# Side-chain substitutions in a minibinder against a Pseudomonas aeruginosa TolC family protein

## The starting design

The starting design is a helical minibinder of 66 residues, modelled with its first and third helices lying against a TolC family protein from Pseudomonas aeruginosa.

Target sequence: MSTPRSNLVRCSEASDLYKGQVRARLRAVEAQSDAALARYQRSLLLAQEDVGNALNQLAEHQRRLVALFQSATHGANALEIANERYRAGAGSYLAVLENQRALYQIREELAQAETASFVNVIALYKALGWGSGDLAPGAGQLAAGETAGANR

Starting binder sequence: SSLMKFQLAMLFEMKKAIEDKKSGKSDKSADEIADDLKKKMESGGNEEFNKTLFKALKTIIYIALD

Predicted complex (target, then binder):
Amino acid sequence: MSTPRSNLVRCSEASDLYKGQVRARLRAVEAQSDAALARYQRSLLLAQEDVGNALNQLAEHQRRLVALFQSATHGANALEIANERYRAGAGSYLAVLENQRALYQIREELAQAETASFVNVIALYKALGWGSGDLAPGAGQLAAGETAGANR
Amino acid sequence: SSLMKFQLAMLFEMKKAIEDKKSGKSDKSADEIADDLKKKMESGGNEEFNKTLFKALKTIIYIALD
């Protein structure tokens, strides 16, 4: 609301009005600078929360991936045993099929967990504030076009 | 935790390498940056998880530099 009163102009008053306009513009710039700082500080606080959340999710994904890798190993071994028993006449083909289905289930869960972990790493990168510069479409091409020391 | 610190360290190493490339301080290719990062990751962390983490980091390097 620091708009200069530009519609009141006289010789002496024009000089005072101009000085008032300069002071009002300076106060407006200072207020905008304070507001920009507050927005920047809030963005840093929000990014820290996002980083913390993404790190917790990444730890959870690690635990899940380790467990699923172990399950897939055990499932593969069980399938091998079922195949050997079937070939030797000591097991049924139904047992082979049941172990195959179990292994396929574990492999699907593993693929989903790997995808979720991948997405979580991207979210962490964005939470650190690096997504807009590095993950925007054409980011590498724009950087290459500006390599002569001019970035942006 | 030490695992979280390791993961963050790898992300910051990658970010620095990308920035050095974009600013002209480094002539390393995206492939060279990825290989350097892979070698550093082999020194710590869980091996199976590091493979998954590296896939994501390599993708970021290629997107950011290509």

The binder's first helix runs from the target's Leu55, Leu58 and Gln62 to its Trp130 and Asp134. The third helix covers a largely nonpolar surface that includes the target's Leu65, Phe118, Val121 and Ile122.

All structures and binding effects described here are computed estimates, untested by experiment. Each round makes one substitution in the incumbent, the best design so far, and compares the two.

## Round 1: proline in place of Asp66

With proline in place of the binder's Asp66, the design ranks far lower. This terminal aspartate has no stable contact with the target, yet the variant cannot be docked with confidence. The contacts offer no explanation, and the starting design remains the incumbent.

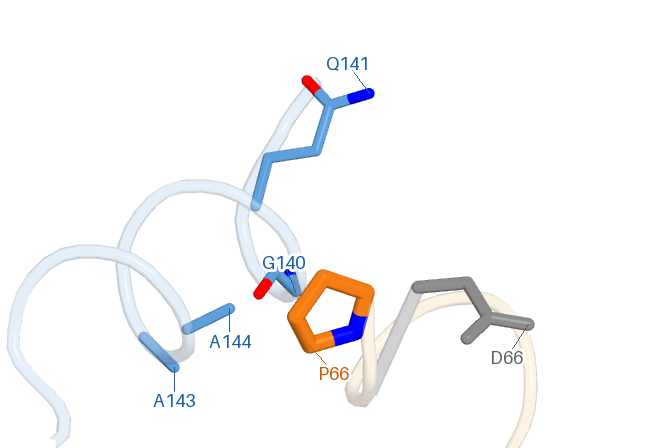
Proline (orange) in place of Asp66 (gray), overlaid on the earlier pose, with the target's Gly140, Gln141, Ala143 and Ala144 in blue. These views use one predicted model apiece and draw its polar contacts as dashes; the text goes by what most predictions agree on, which may be fewer bonds.

## Round 2: valine in place of Phe12

Valine in place of the binder's Phe12 is predicted to destabilize the complex severely. The phenylalanine packs against the target's Trp130, whereas the variant has no reliable pose. A short, branched side chain probably cannot replace the broad ring, and Phe12 stays.

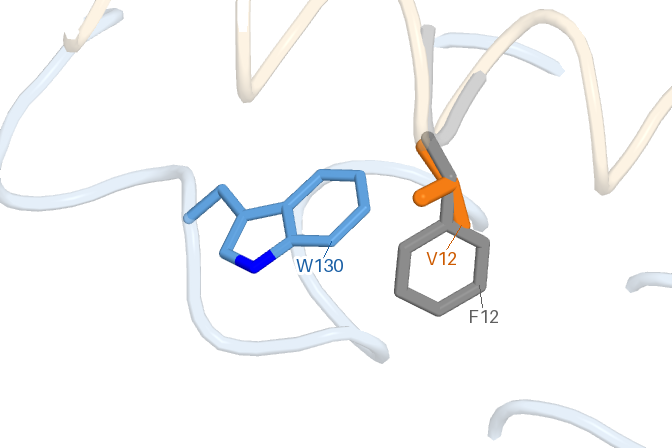
Valine in place of Phe12, overlaid on the earlier pose, with the target's Trp130.

## Round 3: asparagine in place of Gln7

Asparagine in place of the binder's Gln7 makes computed binding go up. Both residues touch the target's Leu58, but asparagine, shorter by one methylene, also hydrogen-bonds to its Gln62. The pose shifts: the binder's Leu3 reaches the target's Ala59, while its Phe49 leaves Leu58 and Leu65 and gains Val66. The gain may reflect both the new bond and this reseating. The variant becomes the incumbent.

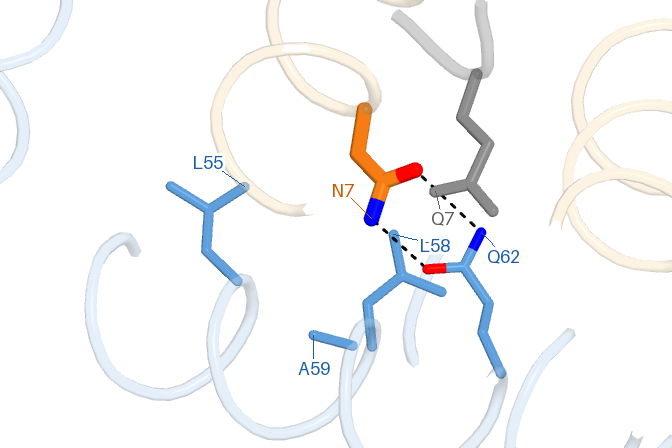
Asparagine in place of Gln7, with the target's Leu55, Leu58, Ala59 and Gln62.

## Round 4: arginine in place of Ala64

The design with arginine in place of the binder's Ala64 ranks lower. Alanine rests against the target's Asp134; arginine forms a salt bridge with it, and both packs against and hydrogen-bonds to the target's Tyr125. However, the binder's Lys15 loses its own bridge to Asp134, and its Lys22 loses a hydrogen bond to the target's Gly133 backbone. The arginine appears to compete with existing partners, and is discarded.

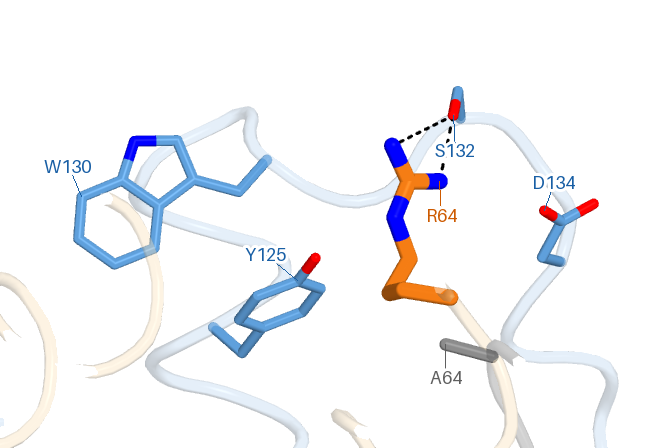
Arginine in place of Ala64, with the target's Tyr125, Trp130, Ser132 and Asp134.

## Round 5: arginine in place of Glu19

Arginine in place of the binder's Glu19 leaves computed binding about the same. The substitution removes a negative charge near the target's Asp134, but the arginine finds no lasting partner. The original repulsion seems to cost little, and the incumbent stands.

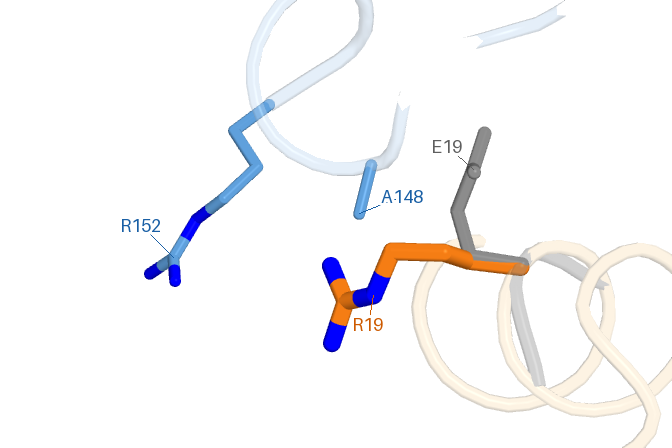
Arginine in place of Glu19, with the old binder overlaid on the new pose, and the target's Ala148 and Arg152.

## Round 6: arginine in place of Lys5

With arginine in place of the binder's Lys5, the ranking is essentially unchanged. Both side chains are positive, and neither engages the target consistently in this pose. Lysine is retained.

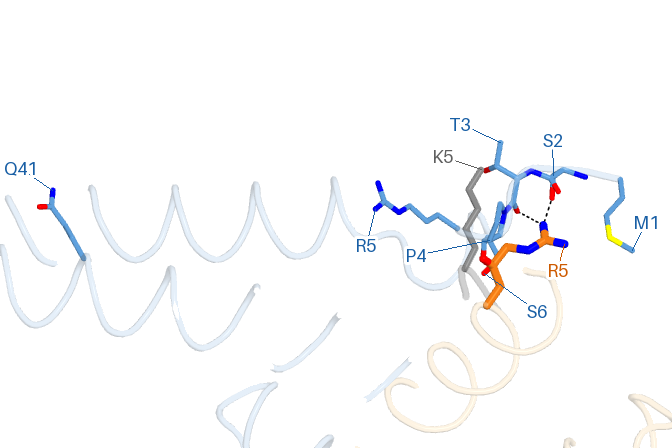
Arginine in place of Lys5, with the target's Met1 through Ser6 and Gln41.

## Round 7: isoleucine in place of Ala56

Isoleucine in place of the binder's Ala56 is predicted to stabilize the complex. It keeps alanine's contacts with the target's Phe118 and Val121 and extends to Ser117, plausibly filling space that a methyl group leaves empty. Elsewhere, the binder's Lys5, Leu11 and Leu53 gain packing against the target's Leu46, Trp130 and Leu58, respectively, although its Leu3 leaves Gln62 and its Lys22 loses the bond to Gly133. The new incumbent carries Asn7 and Ile56.

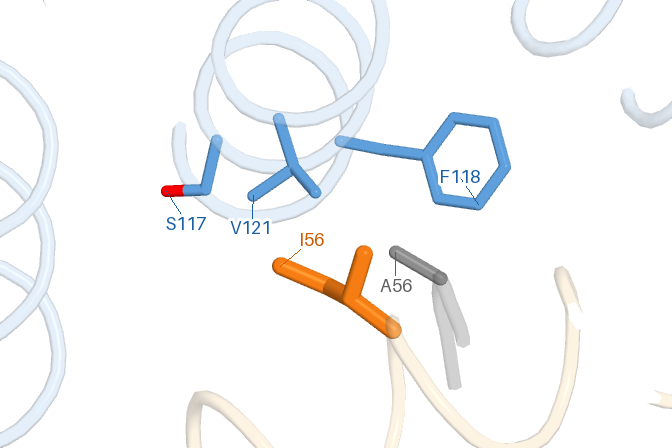
Isoleucine in place of Ala56, with the target's Ser117, Phe118 and Val121.

## Round 8: leucine in place of Thr52

Computed binding goes down sharply with leucine in place of the binder's Thr52. Threonine packs against the target's Leu65, whereas leucine lies against its charged Glu114, a poorer partner for a hydrocarbon. The binder's first helix also loses contacts with the target's Leu46 and Asn56. The larger side chain may disturb how both helices sit, and Thr52 is kept.

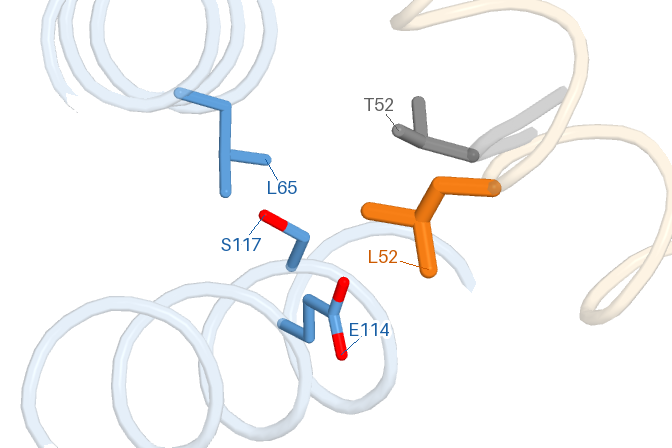
Leucine in place of Thr52, with the old binder overlaid on the new pose, and the target's Leu65, Glu114 and Ser117.

## Round 9: methionine in place of Lys55

Methionine in place of the binder's Lys55 ranks about level with the incumbent. The salt bridge to the target's Glu114 disappears, and methionine makes no regular contact of its own. Either the bridge contributes little or new packing elsewhere, such as the binder's Ile60 against the target's Tyr125, compensates. The substitution is not adopted.

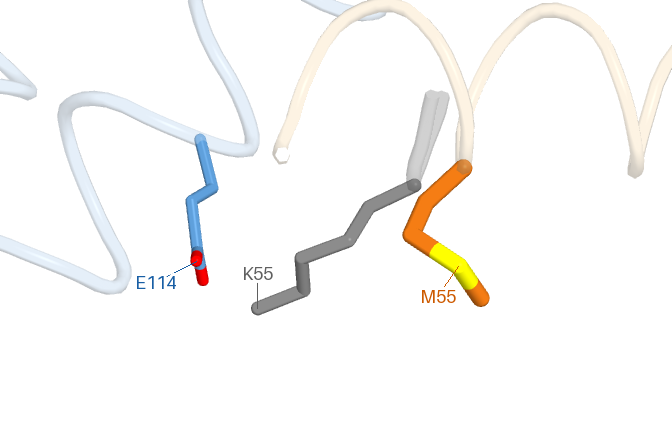
Methionine in place of Lys55, with the target's Glu114.

## Round 10: glutamine in place of Leu3

Glutamine in place of the binder's Leu3 has little effect on computed binding. Leucine packs against the target's Ala59, while glutamine only grazes its Gln62. Nonpolar packing at this end of the helix therefore seems dispensable, though the incumbent keeps Leu3.

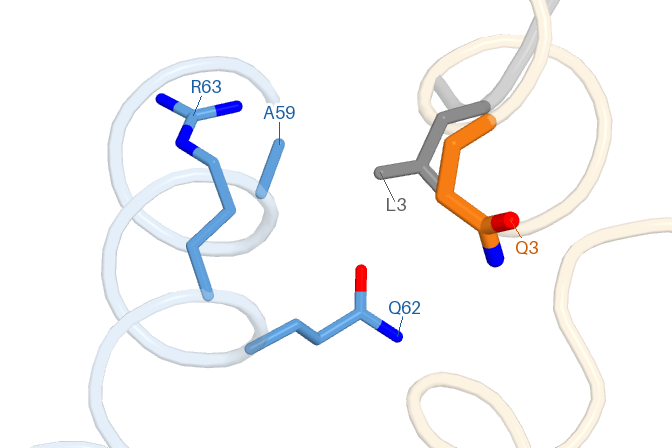
Glutamine in place of Leu3, with the target's Ala59, Gln62 and Arg63.

## Round 11: tyrosine in place of Thr59

Tyrosine in place of the binder's Thr59 is predicted to leave the complex about as stable. Both residues pack against the target's Phe118, so the ring fits without evident benefit. Some packing is gained elsewhere, while the binder's Lys55 loses its bridge to the target's Glu114. Threonine remains.

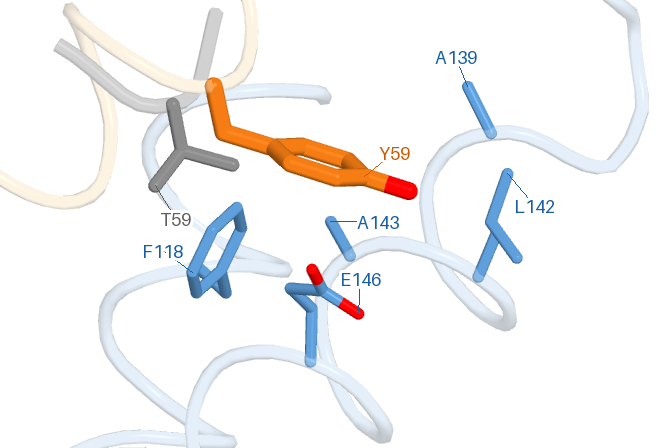
Tyrosine in place of Thr59, with the target's Phe118, Ala139, Leu142, Ala143 and Glu146.

## Round 12: histidine in place of Phe49

The ranking hardly moves with histidine in place of the binder's Phe49. Either ring packs against the target's Gln62, Arg63 and Val66, and the backbone hydrogen bond with Gln62 persists. This partly polar patch apparently accepts a more polar ring equally well. The incumbent is unchanged.

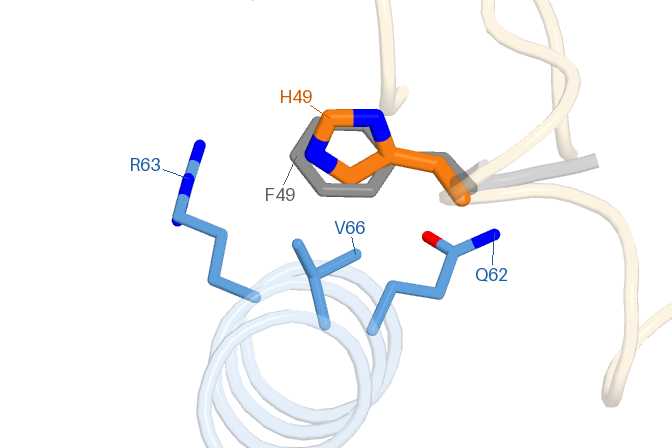
Histidine in place of Phe49, with the target's Gln62, Arg63 and Val66.

## Round 13: valine in place of Ala64

With valine in place of the binder's Ala64, computed binding holds roughly steady. Valine rests against the target's Asp134 as alanine does, although the binder's Ile63 loses contact with the target's Leu135. Together with the arginine result, this suggests room for modest bulk but not a long, charged side chain. Alanine is retained.

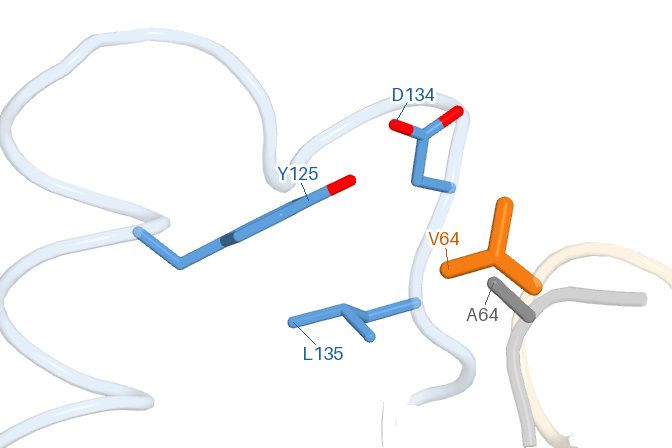
Valine in place of Ala64, with the target's Tyr125, Asp134 and Leu135.

## Round 14: glutamate in place of Met14

Glutamate in place of the binder's Met14 is predicted to destabilize the complex. Packing against the target's Tyr125 gives way to a hydrogen bond with the same residue, and the binder's Ile63 slips off the target's Leu135. The bond probably fails to repay the lost packing and the cost of drawing a carboxylate out of water. Met14 stays.

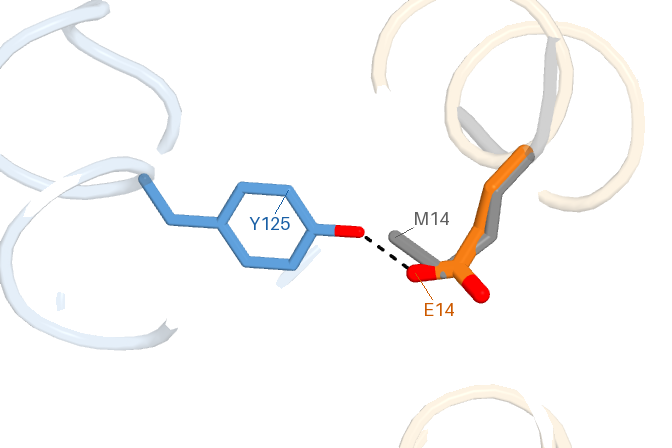
Glutamate in place of Met14, with the old binder overlaid on the new pose, and the target's Tyr125.

## Round 15: arginine in place of Glu48

A design with arginine in place of the binder's Glu48 ranks much the same as the incumbent. Both residues pack against the target's Val66, presumably through their methylene groups, which would explain why reversing the charge matters little. The substitution is not carried forward.

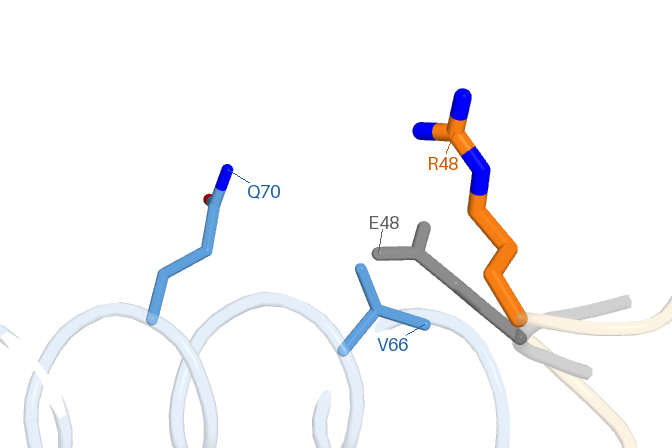
Arginine in place of Glu48, with the target's Val66 and Gln70.

## Round 16: glutamine in place of Asn7

Glutamine in place of the binder's Asn7 sends computed binding far down. Asparagine packs against the target's Leu58 and hydrogen-bonds to its Gln62, while the variant yields no dependable pose. Since this restores the starting residue with Ile56 still present, the benefit of isoleucine may depend on the seating adopted with asparagine. The incumbent stands.

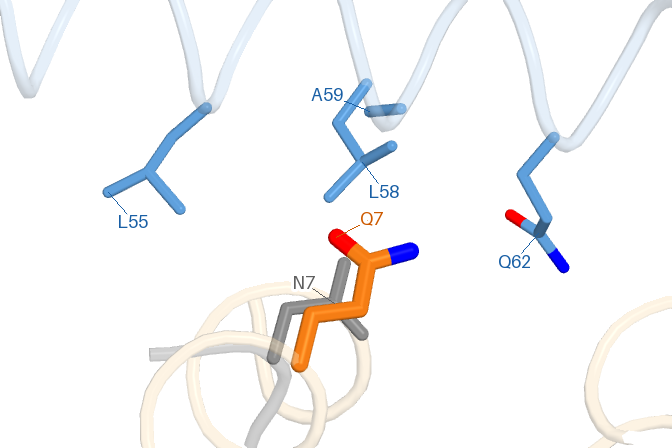
Glutamine in place of Asn7, with the target's Leu55, Leu58, Ala59 and Gln62.

## The final design

The best design overall carries asparagine in place of Gln7 and isoleucine in place of Ala56. It ranks far higher than the starting design, and its interface is predicted with confidence.

Final binder sequence: SSLMKFNLAMLFEMKKAIEDKKSGKSDKSADEIADDLKKKMESGGNEEFNKTLFKILKTIIYIALD

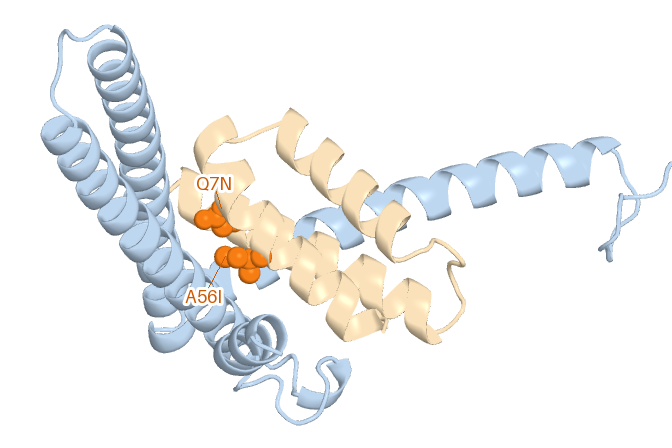
The final complex, with the target in pale blue, the binder in pale orange and the substituted side chains as orange spheres.

## What the predictions favor

On the binder's first helix, the predictions favor a short amide at position 7, between the target's Leu58 and Gln62, an aromatic ring at position 12 against Trp130, and a nonpolar side chain at position 14 against Tyr125. On the third helix, they favor isoleucine at position 56 against the target's Ser117, Phe118 and Val121, at least alongside the binder's Asn7. They also favor small residues at binder positions 52 and 64, beside the target's Leu65 and Asp134, respectively.

Binder positions 3, 5, 19, 48, 49, 55 and 59 each tolerate the one alternative tried, without clear gain. The predictions argue against lengthening Asn7, shrinking Phe12 to valine, enlarging Thr52 to leucine or ending the binder with proline. They also disfavor charged residues at positions 14 and 64, where the new polar bonds come at the expense of existing contacts.